Antibody mutations against an archaeal nucleotidyltransferase domain protein

The target was a polymerase beta nucleotidyltransferase domain-containing protein from Archaea. Its site was mostly helical, with a short stretch of strand, and mixed hydrophobic side chains with charged ones.

Target sequence: MNREIEQLTKHFLGHLEQTKFFSKIEFVILYGSSLSSYHLDDSDIDLCLYIDGEKKTLSNIRLELLTIFNENLDIQIFQLLPLYVQIEVLKGKVLYVKDEDRIYEIANETIDEFEEFYPFYLEYINR

Starting antibody Fv: VH: QVQLVQSGAEVKKPGASVKVSCKASGYRFLMYNIHWVRQAPGQGLEWMGYIDSILGDTSYHQNFKDRVTMTRDTSISTAYMELSRLRSDDTAVYYCARSNPLFGPYSRFDIWGQGTTVTVSS VL: DIVMSQSPSSLSASVGDRVTITCKSSQSLLDTYENRNDLAWYQQKPGKSPKLLIYWASTRESGVPDRFSGSGSGTDFTLTISSLQPEDFATYYCQQGYDGITFGQGTKLEIK

A model of the two together, with the target as the first chain:
């Protein structure tokens, strides 16, 4: 594990706990670290948050979080991501979870949606 | 009932390959990774690698990466481990076990298959 | 690989005894995000697959009797069986999941 990544993410979590958004956060997942060489133009650290709320307010929350935290963090909101990226996030390292039953429910719903989409996805990438 | 059921015992000659299956039932296969662990006679447990059931991504231990292939078929909730270029010291019981990457530690293998004995003899 | 060292390699004990098995890792297993140690304990009887007892160093898996407890942090961990029962005679393994997966070499618990 990269010590710099650990320090930055722990600092992020500590500050996140002080925000008014924290009570609405269901999880924080570090992802993309196993694929870091593939995303050379992104920040070194990809973080995904699940925040309860309507999609139109989530974009504003994401922008506010990006202004609070340093440039080395690429902060994404789970509900705003494409389905195949959501699946990648669910393979990542869980840094915080509010309610284990809730994250399990979210994972099941995401996989349900992916299973409906999967045949079309395969057809798309094989063009 | 949550279970992992493995294929039957195999007897192989050096240089051959073996493919062991691990069929899941009683739980959502896509929610869990499948690990493979072997145990030579009278020896401890040796981790070989895992496969992510959703997209089929794998991670192999260095000792096996040149000879092991892990796959899965989501339509029948089954994982496979194939070990090639078998040697006599590959004689062991091969286990599959599941882990949930969303809950708890990577070390939490809560369900194991019954094991598959592979004997490699000349 | 993180090296996991168990001690003792074997021990003999009687029904009713309190038994302690230790496990040491070559580096810290503390997950600083979860603030918990990625260490598990397994029981294996001859001819059977391993059975999970403890994860996160001290959390008992559902259905595991209260007499099994885990403790420790960082690099030093302990499995304790407070009052041995006849069915507890088995081999016990510790396992780390902090970086890859490695198992200890095992501790065989025999009836005295």
């Amino acid at each position: 594990m990269n010590r710099e990544i650990e320090q930055l993410t722990k600092h992020f979590l500590g500050h996140l706990e002080q925000t008014k958004f924290f009570s609405k956060i269901e999880f924080v997942i570090l992802y993309g670290s196993s694929l870091s060489s593939y995303h050379l133009d992104d920040s070194d650290i990809d973080l995904c948050l699940y925040i309860d709320g309507e999609k139109k307010t989530l974009s504003n929350i994401r922008l506010e979080l990006l202004t609070i935290f340093n440039e080395n963090l690429d902060i994404q909101i789970f509900q705003l991501l494409p389905l195949y990226v959501q699946i990648e996030v669910l393979k990542g390292k869980v840094l915080y979870v509010k309610d284990e039953d809730r994250i399990y429910e979210i994972a099941n719903e995401t996989i349900d949606e992916f299973e409906e989409f999967y045949p079309f996805y395969l057809e798309y990438i094989n063009r | 009932q949550v279970q992992l059921v493995q294929s039957g015992a195999e007897v192989k000659k050096p240089g051959a390959s073996v493919k062991v299956s691990c069929k899941a039932s009683g739980y959502r296969f896509l929610m869990y990774n499948i690990h493979w662990v072997r145990q030579a006679p009278g020896q401890g447990l040796e981790w070989m690698g895992y496969i992510d059931s959703i997209l089929g991504d794998t991670s192999y231990h260095q000792n096996f990466k040149d000879r092991v292939t892990m796959t899965r078929d989501t339509s029948i909730s089954t994982a496979y481990m194939e070990l090639s270029r078998l040697r006599s010291d590959d004689t062991a019981v091969y286990y599959c076990a599941r882990s949930n990457p969303l809950f708890g530690p990577y070390s939490r293998f809560d369900i194991w298959g019954q094991g598959t004995t592979v004997t490699v003899s000349s | 690989d993180i090296v996991m060292s168990q001690s003792p390699s074997s021990l003999s004990a009687s029904v009713g005894d309190r038994v302690t098995i230790t496990c040491k890792s070559s580096q810290s297993l503390l997950d600083t995000y979860e603030n918990r140690n990625d260490l598990a304990w397994y029981q294996q009887k001859p001819g059977k697959s391993p059975k999970l007892l403890i994860y996160w160093a001290s959390t008992r898996e559902s259905g595991v009797p209260d007499r099994f407890s885990g403790s420790g942090s960082g690099t030093d961990f302990t499995l304790t069986i407070s009052s041995l029962q006849p069915e507890d005679f088995a081999t016990y393994y510790c396992q780390q999941g902090y970086d890859g997966i490695t198992f200890g070499q095992g501790t065989k618990l025999e009836i005295k």

All structures and binding outcomes here were computational estimates, and none was measured. Numbering runs sequentially along each chain. Antibody residues are labelled heavy or light, and all others belong to the target.

In the starting model, heavy Arg28 formed salt bridges with Asp112 and Glu115, heavy Asp52 paired with Lys91, and heavy Ile54 lay against Ile87, Ile111 and Phe114. Heavy Phe103 met Ile103 and Tyr104, while light Tyr33 spanned the target's N-terminal helix and the strand.

The first candidate, heavy L30H in CDR-H1, scored level with the start. The leucine had rested against Ile111 and Glu115. Histidine kept Glu115 and made a backbone hydrogen bond to Lys91, but gave up Ile111, and heavy Met31 lost Asn108. These changes may have cancelled out, and leucine stayed.

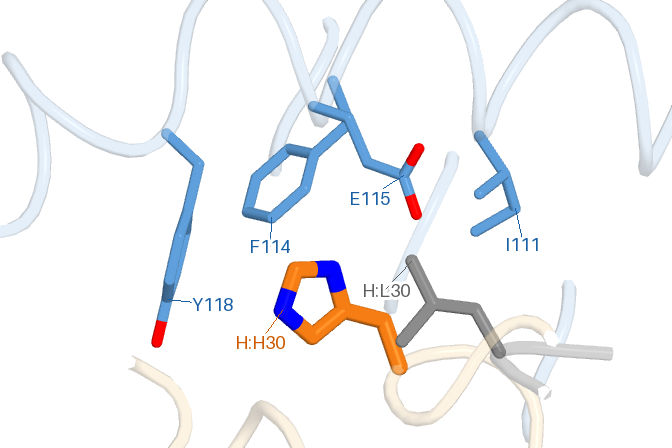
Heavy L30H near Ile111 and Glu115, with the old side chain gray, the new one orange and target residues blue. Throughout, dashed lines are the polar contacts of just the one model drawn; a bond that most other predictions lack is treated as absent in the text.

Heavy D57Y, in CDR-H2, was predicted to be tolerated, without benefit. Neither aspartate nor tyrosine held a steady contact with the target, which probably explained the indifference. The mutation was not kept.

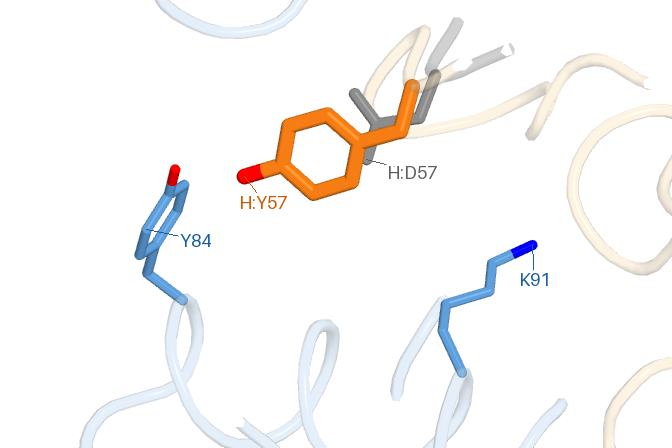
Heavy D57Y with target Tyr84 and Lys91.

Heavy D57W was expected neither to help nor to hurt. The larger ring reached Glu88, and heavy Asn33 gained a hydrogen bond to Lys91. These added contacts brought no clear advantage, so the start remained the best design so far.

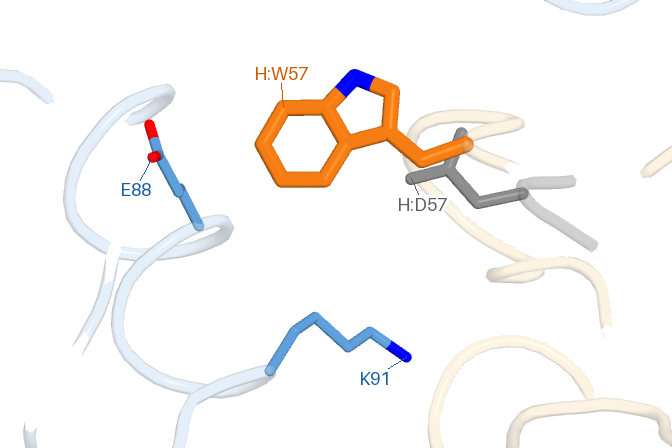
Heavy D57W with target Glu88 and Lys91.

Heavy I54E + light Y33W was less likely to bind, by the model, and was dropped. The complex could not be modelled reliably, leaving only the old contacts to reason from. Glutamate in CDR-H2 would put a charge against a hydrophobic patch, and tryptophan in CDR-L1 lacked the hydroxyl of a tyrosine that had hydrogen-bonded to Thr9. Either could have been responsible.

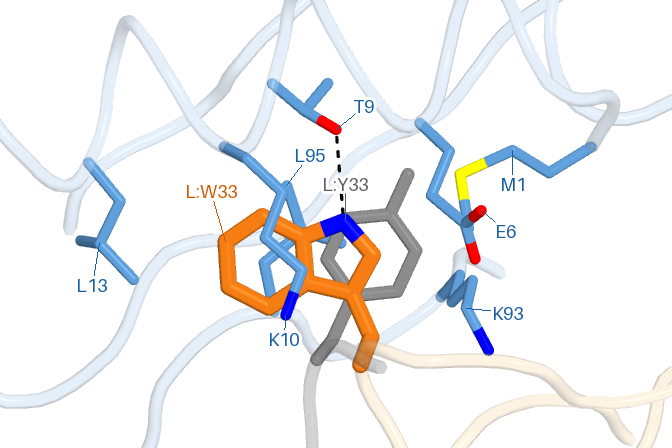
Light Y33W with target Thr9, Lys10, Leu13 and Leu95.

Heavy M31L, in CDR-H1, scored about the same as the start. Methionine had touched Tyr104, Ala107, Asn108 and Ile111, whereas the shorter leucine reached only Tyr104 and Ile111. The other two contacts seemed dispensable, but with nothing gained, methionine stayed.

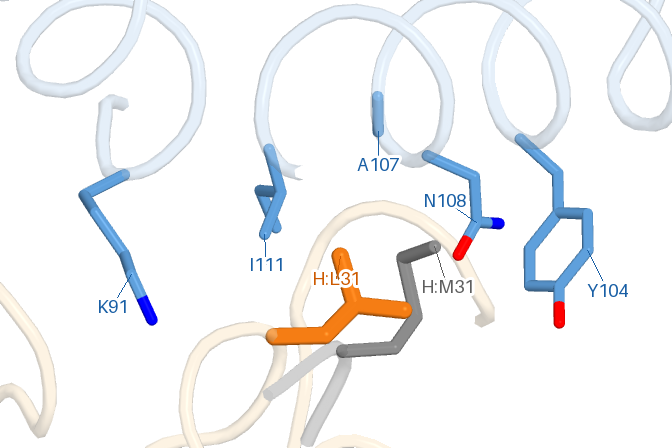
Heavy M31L with target Tyr104, Ala107, Asn108 and Ile111.

Heavy L55Y + light D31E was predicted to be severely damaging and was discarded. Heavy Leu55 in CDR-H2 had leaned on Ile87, and light Asp31 in CDR-L1 had formed a salt bridge with Lys93. No dependable placement emerged for this candidate. The bulky ring might have crowded the helix, or the longer acid might have misplaced its charge.

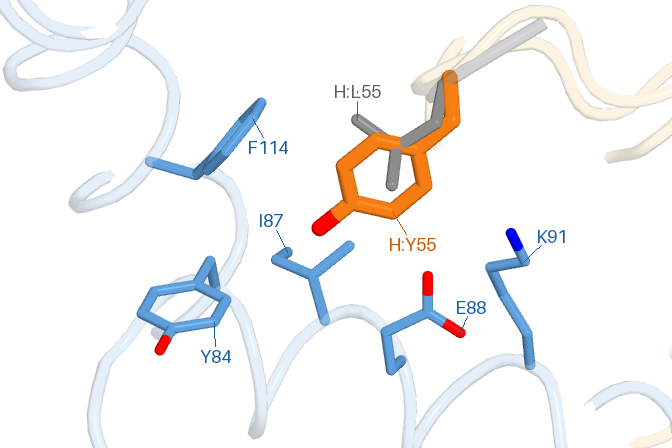
Heavy L55Y, laid onto the earlier design's pose, with target Ile87, Glu88 and Lys91.

Light E34Y, in CDR-L1, scored above the start. Glutamate had only grazed Val94, whereas tyrosine hydrogen-bonded to that residue's backbone, and heavy Leu55 gained contact with Lys91. The benefit could have come from the new bond or from removing a charge beside a hydrophobic strand. This became the best design so far.

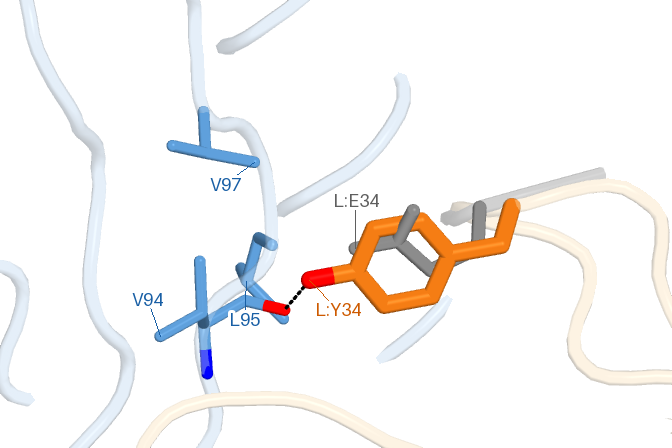
Light E34Y with target Val94, Leu95 and Val97.

On that background, heavy D57E + light Y33F was inferior by the score and was not kept. Heavy Asp57 had by now formed a salt bridge with Lys91, but glutamate instead sat near the like-charged Glu88. Phenylalanine retained Thr9, Lys10, Leu13 and Leu95 as neighbours but lost the Thr9 hydrogen bond and contacts with Met1, Glu6 and Lys93. Repulsion and the missing hydroxyl were both plausible causes.

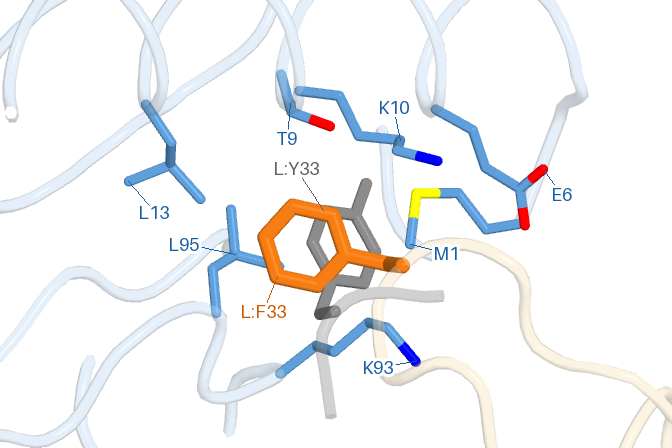
Light Y33F with target Glu6, Thr9, Lys10 and Lys93.

Heavy N100D + light Y34L was expected to help, and both mutations were carried forward. In CDR-H3, asparagine had scarcely reached Tyr104, while aspartate lay against it and formed a hydrogen bond. Leucine gave up the bond to Val94 and only brushed the strand from Val94 to Val97. Elsewhere, heavy Phe103 gained Val97 and light Arg36 formed a salt bridge with Glu100. Neither mutation could be credited alone, but the bond from light Tyr34 appeared not to be essential.

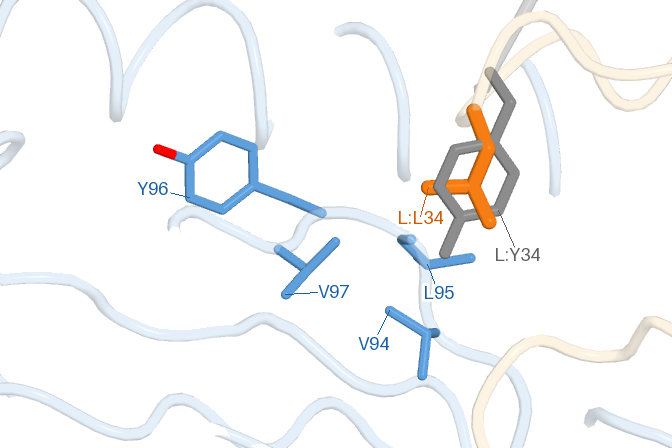
Light Y34L with target Val94, Leu95, Tyr96 and Val97.

Heavy D52W + light Y33N scored below the best design so far and was set aside. Tryptophan in CDR-H2 still touched Lys91 but could not replace the salt bridge. Asparagine kept a hydrogen bond to Thr9 and added one to the Lys10 backbone, yet covered much less surface than tyrosine, and light Asp31 came close to the acidic Glu6. Lost charge pairing, lost packing or both may have mattered.

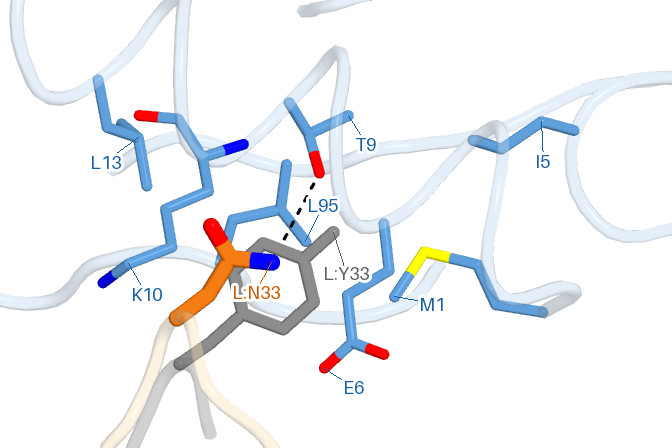
Light Y33N with target Thr9, Lys10, Leu13 and Leu95.

Heavy M31Y left the design about as likely to bind, by the model. Methionine had contacted Ala107, Asn108 and Ile111, while tyrosine met only Ile111, and heavy Arg28 lost a hydrogen bond to Asn108 and its contact with Ile111. Methionine was retained, although the position seemed permissive: all three side chains tried there reached Ile111.

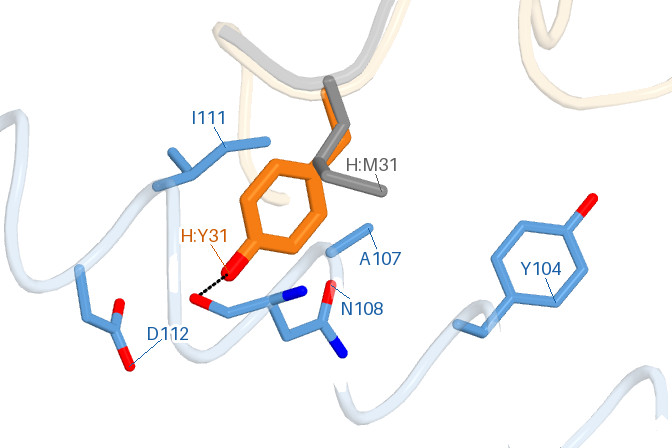
Heavy M31Y with target Ala107, Asn108 and Ile111.

Heavy D57W, tried on this newer background, was predicted to be neutral. Aspartate had paired with Lys91 while sitting close to Glu88, and tryptophan simply rested against Glu88. Removing an attraction and a repulsion together may have balanced out. Aspartate stayed.

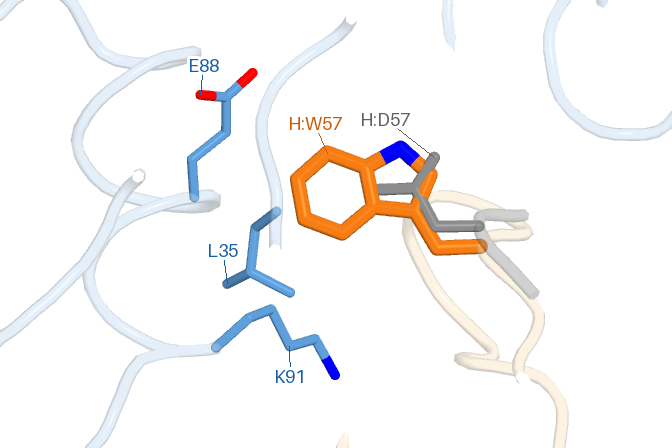
Heavy D57W with target Leu35, Glu88 and Lys91.

Light G97Y, in CDR-L3, was superior by the score and was kept. Neither glycine nor tyrosine made a steady target contact, so direct interactions did not explain the gain. However, heavy Leu102 exchanged Leu90 for Ala107, and heavy Phe103 gained a backbone-to-backbone hydrogen bond with Val94, while light Tyr33 lost Lys93. The new ring may have acted indirectly by repositioning CDR-H3.

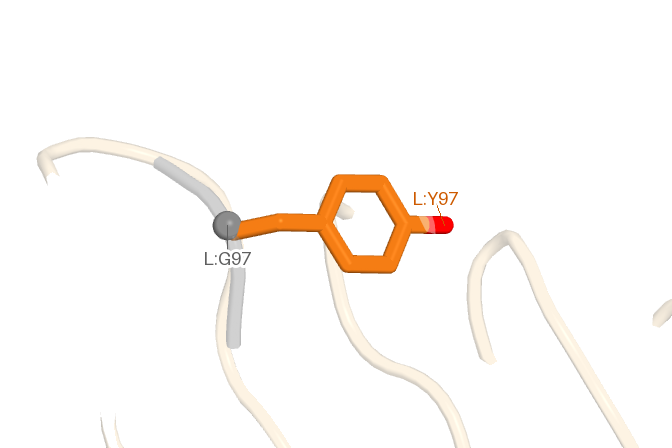
Light G97Y, with no target residue near enough to be drawn.

Light Y33V was expected to hurt, and tyrosine was retained. Valine touched Glu6, Lys10 and Leu95 but lost Met1, Leu13 and Thr9, including the hydrogen bond. CDR-H3 also shifted, with heavy Leu102 taking over the backbone bond to Val94 and heavy Phe103 losing Tyr104. As a single mutation, this gave the clearest evidence that the tyrosine mattered, probably through its reach and its hydroxyl.

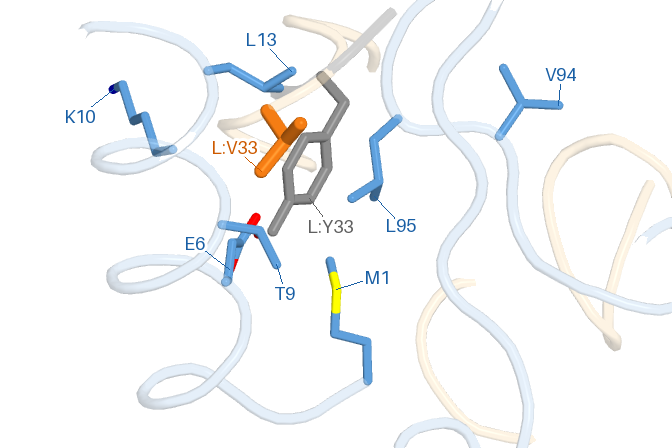
Light Y33V with target Glu6, Thr9, Lys10, Leu13 and Leu95.

The best design overall carried heavy N100D + light E34L + light G97Y. It scored far above the start, and its interface was predicted with confidence.

Final sequence: VH: QVQLVQSGAEVKKPGASVKVSCKASGYRFLMYNIHWVRQAPGQGLEWMGYIDSILGDTSYHQNFKDRVTMTRDTSISTAYMELSRLRSDDTAVYYCARSDPLFGPYSRFDIWGQGTTVTVSS VL: DIVMSQSPSSLSASVGDRVTITCKSSQSLLDTYLNRNDLAWYQQKPGKSPKLLIYWASTRESGVPDRFSGSGSGTDFTLTISSLQPEDFATYYCQQYYDGITFGQGTKLEIK

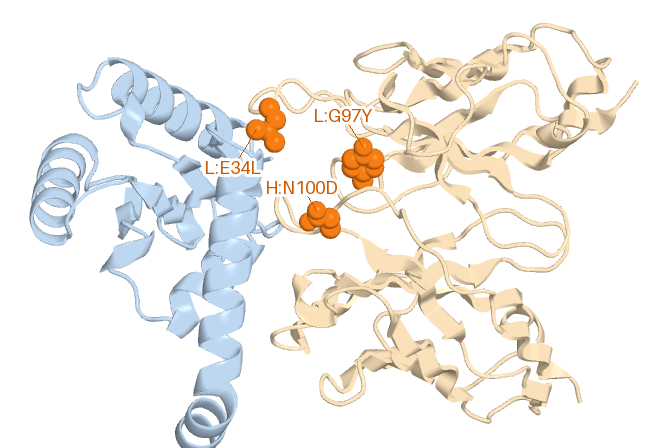
The final complex, with the target pale blue, the antibody pale orange and side chains that differ from the start as orange spheres.

The predictions favored hydrophobic packing flanked by complementary charges. Heavy Leu30, Met31, Ile54 and Leu55 together covered the target patch around Ile87 and Ile111, while heavy Leu102 and heavy Phe103 covered Ile103 and Tyr104. Heavy Arg28 and light Arg36 met target acids, heavy Asp52 met Lys91, and light Asp31 met Lys93, although none of these pairs was tested alone. The model preferred tyrosine at light 33 against the N-terminal helix, tyrosine at light 97 away from direct contact, and an uncharged residue at light 34, best as leucine combined with aspartate at heavy 100.

Heavy 30, 31 and 57 accepted the single mutations tried without predicted gain. The clearest thing to avoid was replacing light Tyr33, since every candidate that did so scored lower. The predictions also cautioned against an acid at heavy 54, large aromatics at heavy 52 or 55, and glutamate at heavy 57 or light 31, though each of these was seen only alongside a second mutation.